# Fitting a nanobody to a histidine phosphatase family protein

How can a binder cover a patch of aromatic rings while also satisfying the charged and polar groups among them? That is the problem posed by this site on a histidine phosphatase family protein from Eubacteriales. The structures here are computer models, and the binding outcomes are predictions drawn from them, not measurements.

Target: MNAKIHIIRHGRTFANEKSLYCGSTDIPLSESGAKEILDFKSKGVYPKAELFITSGMKRTIETLKLIYGDVDFITIKGLREYDFGDFEMQGYNELKDRPDYQEWITDEEGNVRCPGGESKNEFYKRVDQSIQKILKEIFKRDTGSAMVICHGGVIAVIMDRLFPNKRNFYEWQPKYGLGYTLEYSNGEFKGYKNIEPTSIEPTSEETTSKHENI

Starting nanobody: QVQLVESVGGLVQPGDSLRLSCAASGPINSRITLAWFRQVPGKEREFVSHIFSDGTTKYADSVEGRFTISRDSAKRTVYLQMNTLAPEDTAAYYCAAFLLPPFMDLDDRKVDSWGQGTLVTVSS

Predicted starting complex, target first:
């Protein structure tokens, strides 16, 4: 099976604009987030696709509709963002001195849960299973392309697992409304390309992300 | 809160090399990213380089190929090797620490702690 799997991050929400953890909290795009998606669309950023997939969260569905209109899509719930539990809708400065937050952010084995939420290992497992479900749906429908709209943490995990030792984990998170095209052939993910606005003079790293900001 | 202490900077000639170090103390964990910033008088503080906990490095375009960031084995000291220095490298150099919480956006991170800064002057 040969397929192109386009995977993008939903547009900005007001929580993202305030740098709040937002995983299980189901909020829509902000007005500026929606405008940003429409601007990318007008610049020809988004590829055509035969199959459309979301996580089922409002922000992913709204992003899909802004780009592709009222298309049929399937929901893969395993593509939902990390469930931050009691940390939801709070920022780093509000959380940094909490002992439970410190326990979670320093957890190297990945078994510490956000209270009322999940652990890194639980998240990793369901994202990995969701990659397999995407491939299964493509195969079942005999399609050559899918567009998947999901979340920054999900995309970072997918890219880090598919392309280990290519980048630091945090460098994989795409900007809002952007992402990657994954190339699948002969039972393997062969590579990726960025989904981003065309630049006049791109960097020399054309096979990997050329973005950078600090 | 992490505390950061930079080495003494210096006055050097164009083409010279200089090595800065920054010692981190306090609540250090494997999630801390250490970085160097600099500030030219009258301008905003700008990124120079950082090193992630996994050893991955990143550089500003203006210093790439000339500067090298590194970290000791205990990951409590970060170094900035500055080669082929030019007058435009004259600045106050600051060590910085970021806590990179899981799944926090890279663009949204803030510096948790700054060093006091150290002056590097490259004569014209």
């Amino acid at each position: 099976m040969n397929a192109k799997i386009h995977i993008i991050r939903h547009g900005r929400t007001f929580a993202n604009e305030k740098s709040l953890y937002c995983g299980s909290t189901d909020i829509p795009l902000s007005e500026s987030g929606a405008k940003e998606i429409l601007d990318f669309k007008s610049k020809g950023v988004y590829p055509k696709a035969e199959l459309f997939i979301t996580s089922g969260m409002k922000r992913t569905i709204e992003t899909l509709k802004l780009i592709y209109g009222d298309v049929d899509f399937i929901t893969i719930k395993g593509l939902r963002e990390y469930d931050f539990g009691d940390f939801e809708m709070q920022g780093y400065n509000e959380l940094k001195d909490r002992p439970d937050y410190q326990e979670w952010i320093t957890d190297e084995e990945g078994n510490v849960r956000c209270p009322g939420g999940e652990s890194k290992n639980e998240f990793y497992k369901r994202v990995d299973q969701s990659i397999q479900k995407i491939l299964k749906e493509i195969f079942k429908r005999d399609t050559g392309s899918a567009m998947v709209i999901c979340h920054g943490g999900v995309i970072a995990v997918i890219m880090d697992r598919l392309f280990p030792n290519k980048r630091n984990f945090y460098e994989w998170q795409p900007k809002y409304g952007l992402g990657y095209t994954l190339e699948y052939s002969n039972g393997e993910f062969k590579g990726y390309k960025n989904i981003e606005p065309t630049s006049i003079e791109p960097t020399s790293e054309e096979t990997t992300s050329k973005h950078e900001n600090i | 809160q992490v505390q950061l202490v930079e080495s003494v900077g210096g006055l050097v000639q164009p083409g010279d090399s200089l090595r800065l170090s920054c010692a981190a103390s306090g609540p250090i964990n494997s999630r801390i990213t250490l970085a160097w910033f600099r500030q030219v008088p009258g301008k905003e503080r700008e990124f120079v380089s950082h090193i992630f906990s996994d050893g991955t490095t990143k550089y500003a375009d203006s210093v790439e190929g000339r500067f090298t960031i590194s970290r000791d084995s205990a990951k409590r000291t970060v170094y900035l090797q500055m080669n082929t220095l030019a007058p435009e490298d004259t600045a106050a150099y600051y060590c910085a620490a970021f806590l990179l919480p899981p799944f926090m956006d890279l663009d949204d991170r803030k510096v948790d702690s700054w060093g006091q800064g150290t002056l590097v002057t490259v004569s014209s």

Numbering runs sequentially along each chain, with no antibody scheme. Residues belong to the binder unless marked as the target's. Each step starts from the best design so far, and only improvements are kept.

## CDR1 and CDR3

Q: Would ordering S30Q, R31G, L100N and P102L together be expected to give me a better binder?

A: No, a far worse one is predicted. In CDR1, S30 hydrogen-bonds to target E108 and R31 to the target backbone. In CDR3, L100 rests on target Y170 and P102 on target W104, I105 and K120. The variant cannot be placed reliably, and no single replacement can be blamed.

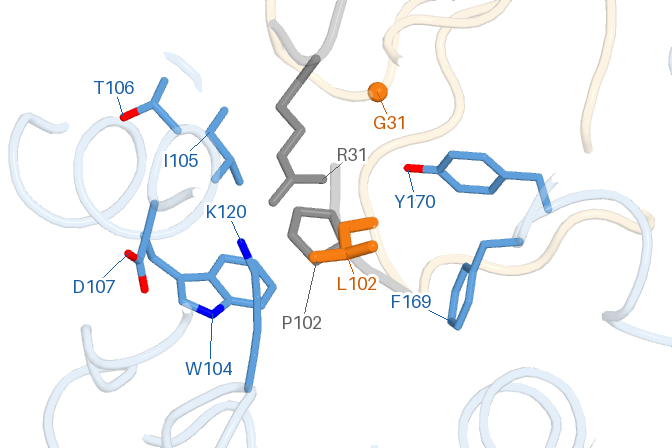
P102L and R31G near target W104, I105 and K120, with old side chains gray, new ones orange and target residues blue. These views use one predicted model apiece and draw its polar contacts as dashes; the text follows the consensus of the predictions, so the two can differ.

Q: What is the predicted impact of D105N in CDR3?

A: Binding strength is essentially unaffected. Aspartate forms a salt bridge with target R9 and a hydrogen bond with target Y176. Neutral asparagine hydrogen-bonds to both, so the charge appears dispensable.

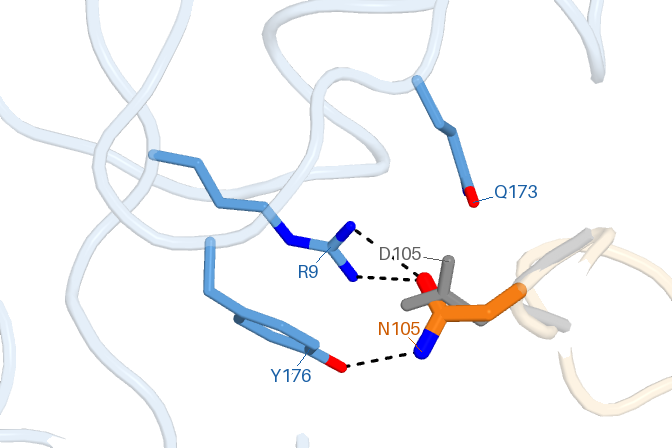
D105N with target R9, Q173 and Y176.

Q: True or false: D105W strengthens predicted binding.

A: False; it is essentially unchanged. Tryptophan gives up the polar bonds but lies against target G152, G153, F169 and Y170, while D107 takes over the salt bridge to target R9. These gains may offset the losses.

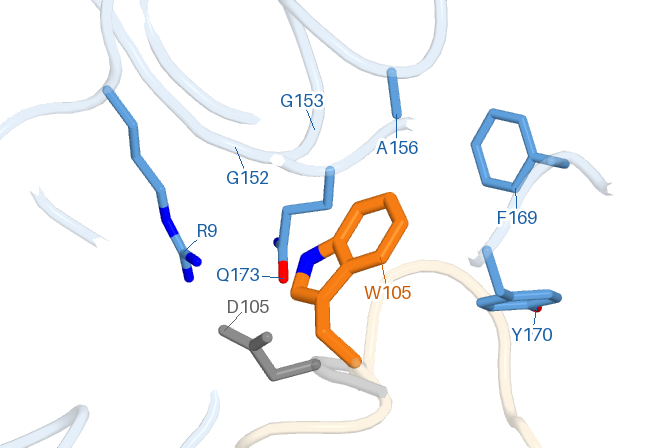
D105W with target R9, G153, F169 and Y170.

## CDR2 and the outer contacts

Q: What consequence does F52S have for modelled binding?

A: Binding becomes weaker. This CDR2 ring covers target N168 and E171, a surface that serine is probably too small to cover. The variant has no dependable placement, so its contacts are unknown.

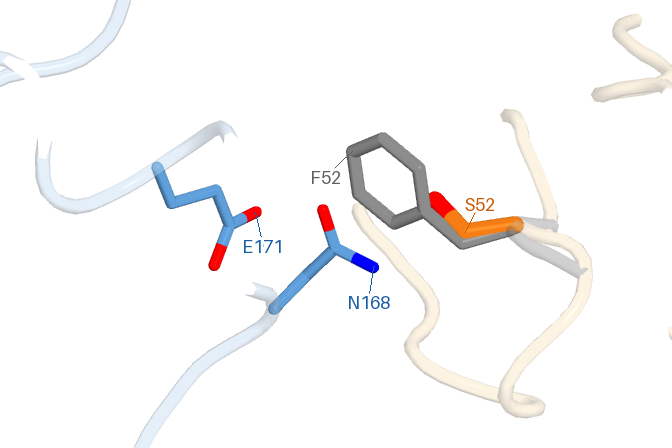
F52S, laid onto the earlier design's pose, with target N168 and E171.

Q: Do N29Y and R109F bring about stronger predicted binding?

A: Yes, stronger binding results, and both carry forward. In CDR1, tyrosine keeps asparagine's contact with target T106, and neighbouring S30 gains a backbone hydrogen bond to target E108. In CDR3, R109 touches target I214, whereas F109 has no steady partner. A better-seated CDR1 is plausible, but neither replacement is tested alone.

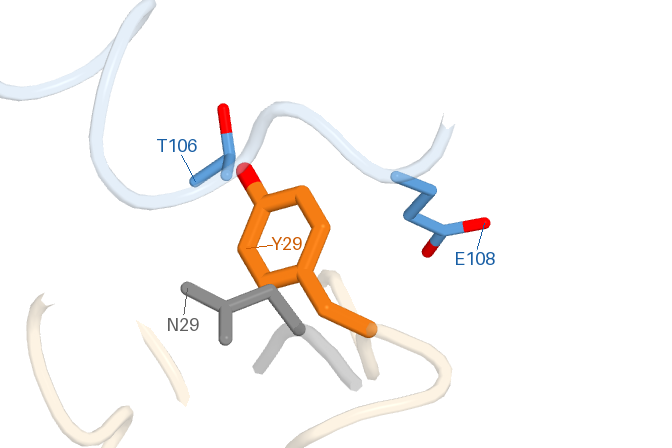
N29Y with target T106 and E108.

## CDR3 around target Y92

Q: Is the P101L variant a predicted improvement over the best design so far?

A: No, it is a step backward. Both side chains touch target Y92 and I105, but leucine loses proline's backbone hydrogen bond to target Y170. Y29 also leaves target T106, and S30 loses its new backbone bond. In this setting, proline's rigidity may help position both loops.

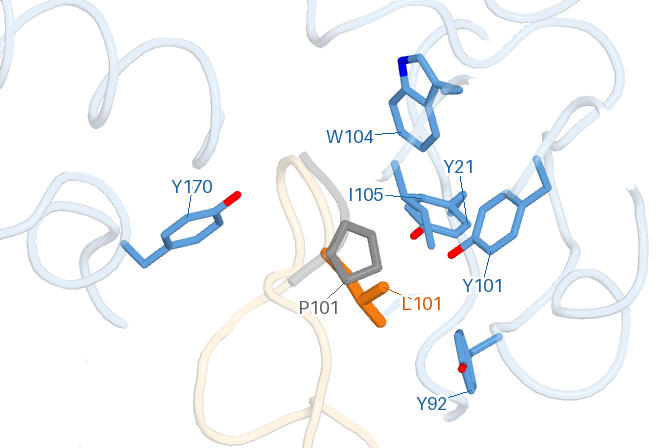
P101L with target Y92, I105 and Y170.

Q: Would ordering T56N with P101L be expected to give me a better binder?

A: No, a worse one. T56 in CDR2 lies against target N168, which asparagine only grazes. L101 keeps target Y92 but loses target I105 and Y170, the binder shifts, and S30 releases target E108. Since P101L alone already sets the design back, T56N's share is unclear.

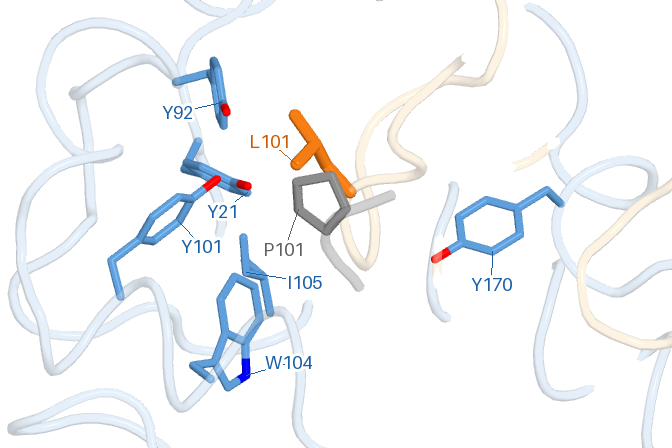
P101L with target Y92, W104, I105 and Y170.

Q: What is the predicted impact of K110H in CDR3?

A: Binding strength is about the same. Lysine has no steady partner, while histidine reaches the ring of target Y92. Elsewhere P102 loses target I105, so the gains may simply be cancelled.

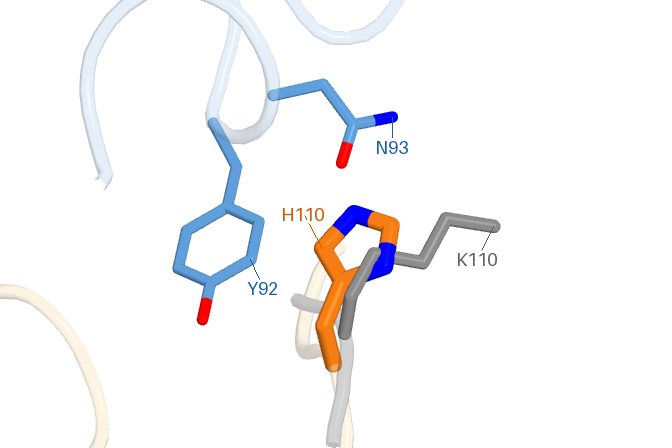
K110H with target Y92 and N93.

Q: True or false: S30F, D105N, K110R and D112L together strengthen predicted binding.

A: False; it gets much weaker. F30 trades hydrogen bonds to target E108 for surface contact, and L112 makes the same trade at target Y92. N105 now only brushes target R9 and Y176, and R110 skims target S19. The binder shifts, and P102 leaves target I105 and K120. D105N is tolerated alone, which points to the other replacements or the combination.

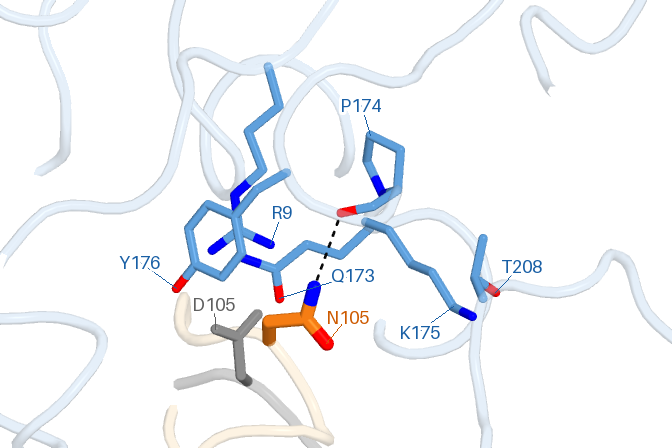
D105N with target R9, Q173 and Y176.

## Across the three CDRs

Q: What consequence do F52L, T56S, L99W and D108E have for modelled binding?

A: Binding becomes far weaker, with no trustworthy placement. F52 and T56, both against target N168, shrink. L99, against target I105 and T106, grows, as does D108, which hydrogen-bonds to target S19. Losing the F52 ring again may contribute, but crowding in CDR3 could too.

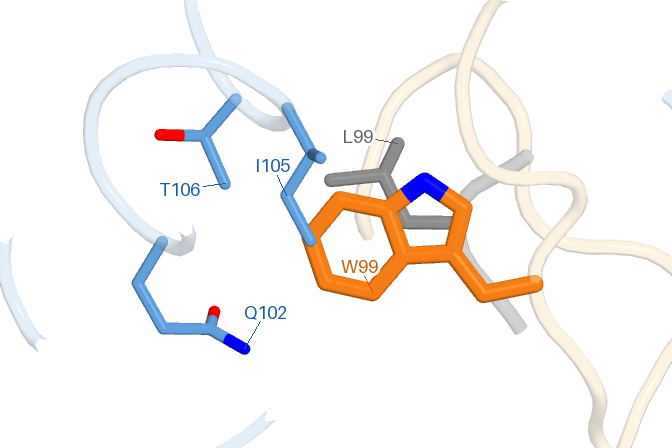
L99W with target Q102, I105 and T106.

Q: Do R31W, D54N, P102I and M104T bring about stronger predicted binding?

A: No, binding weakens sharply. R31 hydrogen-bonds to the backbone of target I105, and D54 to target N168. P102 sits against target W104, and M104 against target Y21. The variant's position is too uncertain to show new contacts. As in the first step, P102 is replaced, but never alone.

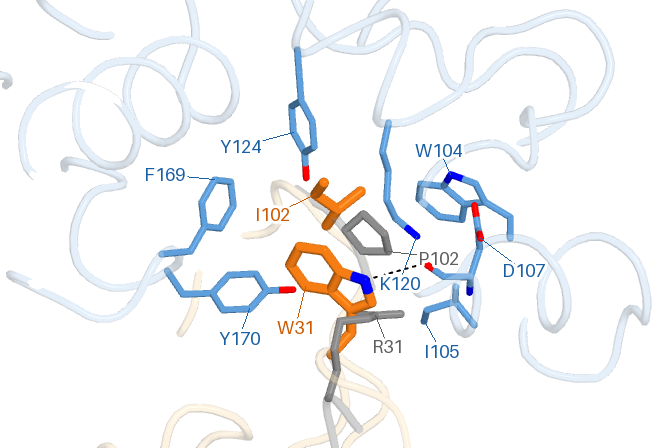
P102I and R31W with target W104, I105 and K120.

Q: Is the variant with T56N and D112L a predicted improvement?

A: No, it is a step backward. N56 still touches target N168. L112 stays beside target Y92, but its side chain cannot hydrogen-bond as aspartate does. Y29 and L99 also leave target T106. The lost polar bond is a possible cause, though not an isolated one.

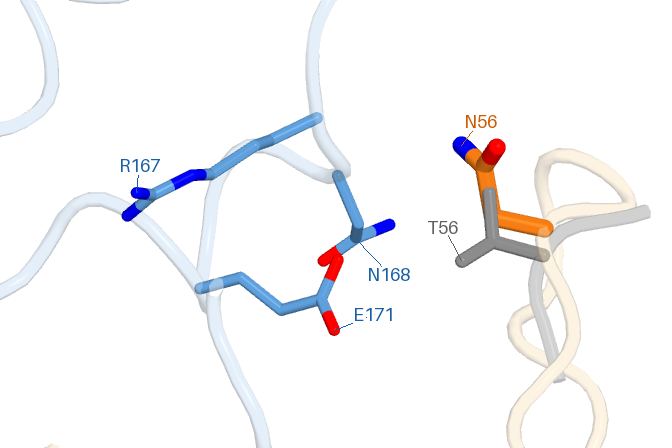
T56N with target R167, N168 and E171.

Q: Would ordering T33G, T56S, K110T and V111A be expected to give me a better binder?

A: No, a far worse one, which cannot be placed reliably. Only T56 has a steady partner beforehand, target N168, so contacts explain little. All four side chains shrink, which may remove support from the loops.

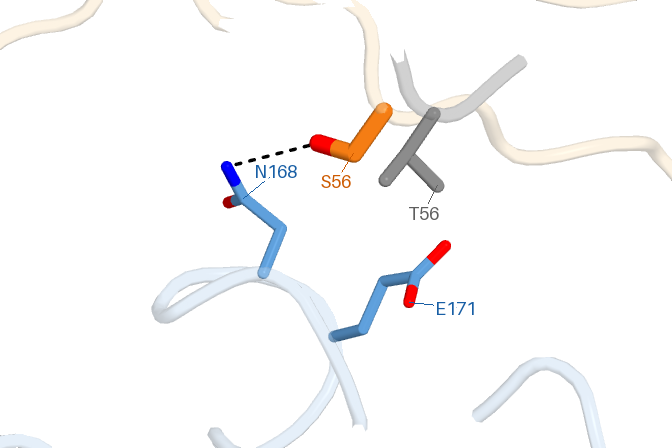
T56S with target N168 and E171.

Q: What is the predicted impact of R31N, T33L, P101L and D107E together?

A: Binding strength increases, and all four carry forward. N31 keeps the hydrogen bond to the backbone of target I105 while removing a positive charge near target K120, plausibly easing repulsion. L101 retains only target Y92, and positions 33 and 107 have no steady partners before or after. F103 gains target W104. P101L is unfavorable alone, so its companions either outweigh its cost or change how it fits.

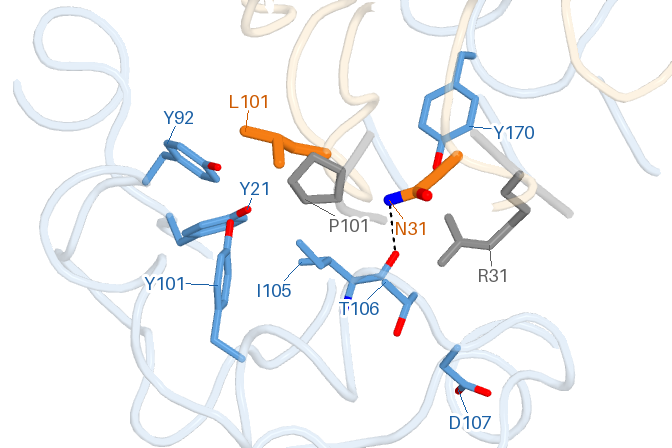
P101L and R31N with target Y92, I105 and Y170.

## The aromatic pocket and its surroundings

Q: True or false: L101F with F103Y strengthens predicted binding.

A: False; it gets weaker. F101 touches target Y92 as leucine does. F103 in CDR3 sits in a pocket that includes target Y82, F84, F123 and F169. Tyrosine keeps these but loses target W104 and K120 as the binder shifts. Its hydroxyl may suit the greasy pocket poorly, though the bulkier F101 could also be responsible.

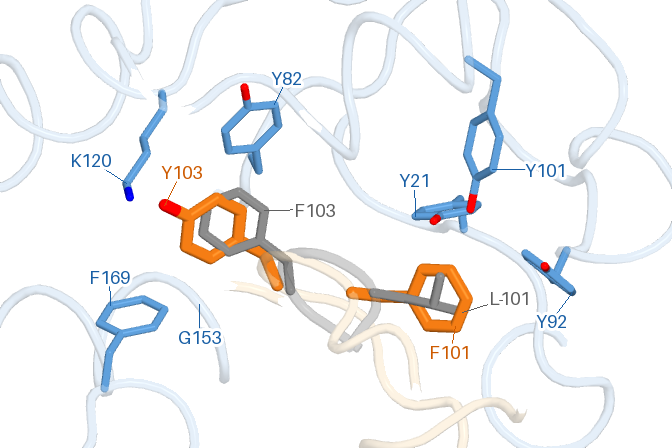
F103Y and L101F with target Y82, Y92, K120 and F169.

Q: What consequence does F109N have for modelled binding?

A: Essentially none. F109 by now touches target Y170, and asparagine drops that contact without finding another. The ring appears to contribute little here.

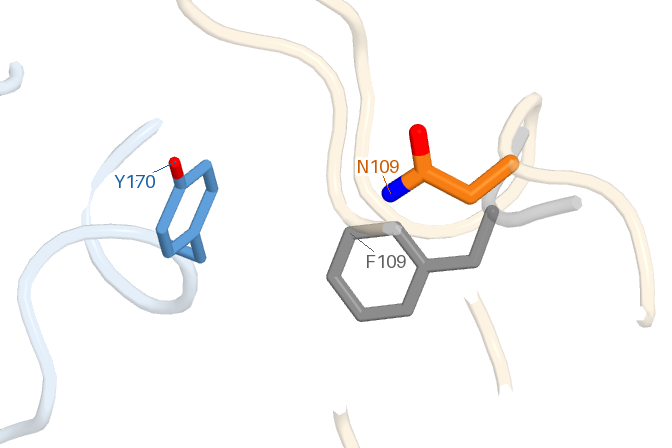
F109N with target Y170.

Q: Does V111I in CDR3 bring about stronger predicted binding?

A: Yes, stronger binding results, and the replacement stays. Neither side chain has a steady target contact, so the effect is probably indirect, with the extra carbon adjusting the loop. F103 gains target Y124, M104 gains target L20, and framework F37 reaches target I214, although F52 and F109 leave target Y170.

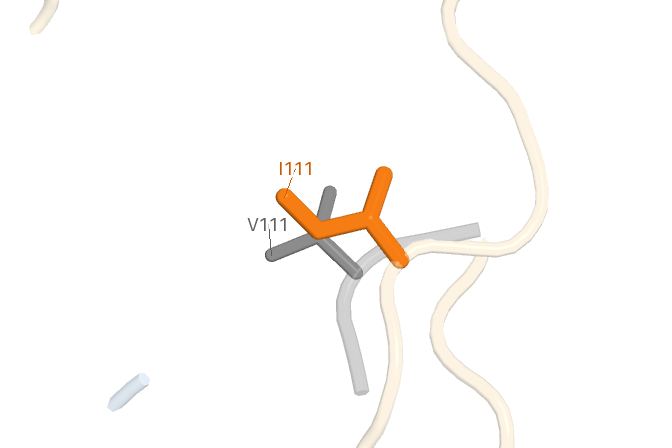
V111I, with no target residue close enough to be drawn.

Q: Is the variant with D54A and L106A a predicted improvement?

A: No, it is a large step backward. A54 still touches target N168 but cannot keep aspartate's hydrogen bond, although S53 forms one instead. L106 only grazes target Y170, and A106 grazes target I214. F37 and F47 lose target I214, and F103 loses target Y124. Either replacement could drive this loosening.

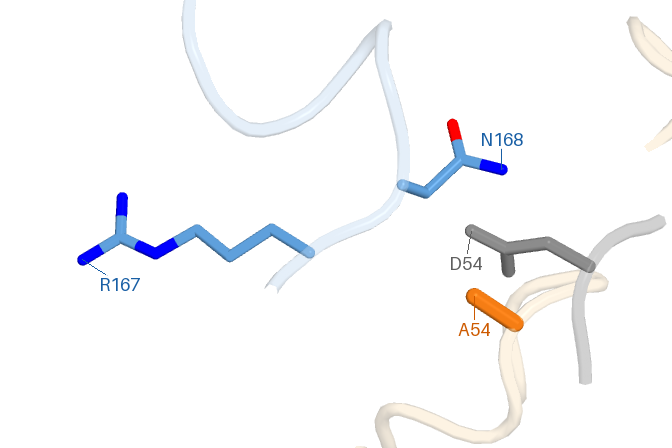
D54A with target R167 and N168.

## The whole interface

The best design overall carries N29Y, R31N, T33L, P101L, D107E, R109F and V111I. It is predicted to bind far better than the start, with a confidently modelled interface.

Final nanobody: QVQLVESVGGLVQPGDSLRLSCAASGPIYSNILLAWFRQVPGKEREFVSHIFSDGTTKYADSVEGRFTISRDSAKRTVYLQMNTLAPEDTAAYYCAAFLLLPFMDLEDFKIDSWGQGTLVTVSS

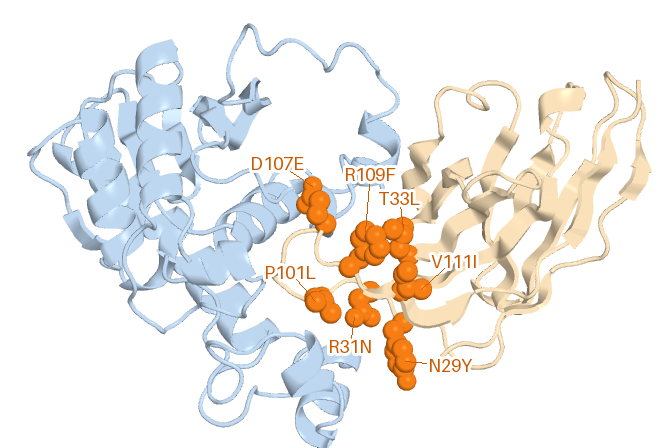
The final complex, with the target pale blue, the binder pale orange and the side chains that differ from the start as orange spheres.

The predictions favor a hydrophobic CDR3 tip, with F103 in the target's aromatic pocket, P102 against target W104 and I105, and M104 beside target Y21. Around it, they favor an aromatic ring at 52 and hydrogen-bonding side chains: D54 for target N168, S30 for target E108, and neutral N31 for the backbone near target K120. Y29 covers target T106, and isoleucine is preferred to valine at 111 despite making no steady contact.

Position 105 accepts aspartate, asparagine or tryptophan, and 109 and 110 show some freedom. The predictions argue against serine at 52 and against P101L on its own. More tentatively, because these replacements come in groups, they discourage replacing P102, adding a hydroxyl at 103, and putting nonpolar side chains in place of S30, D54 or D112.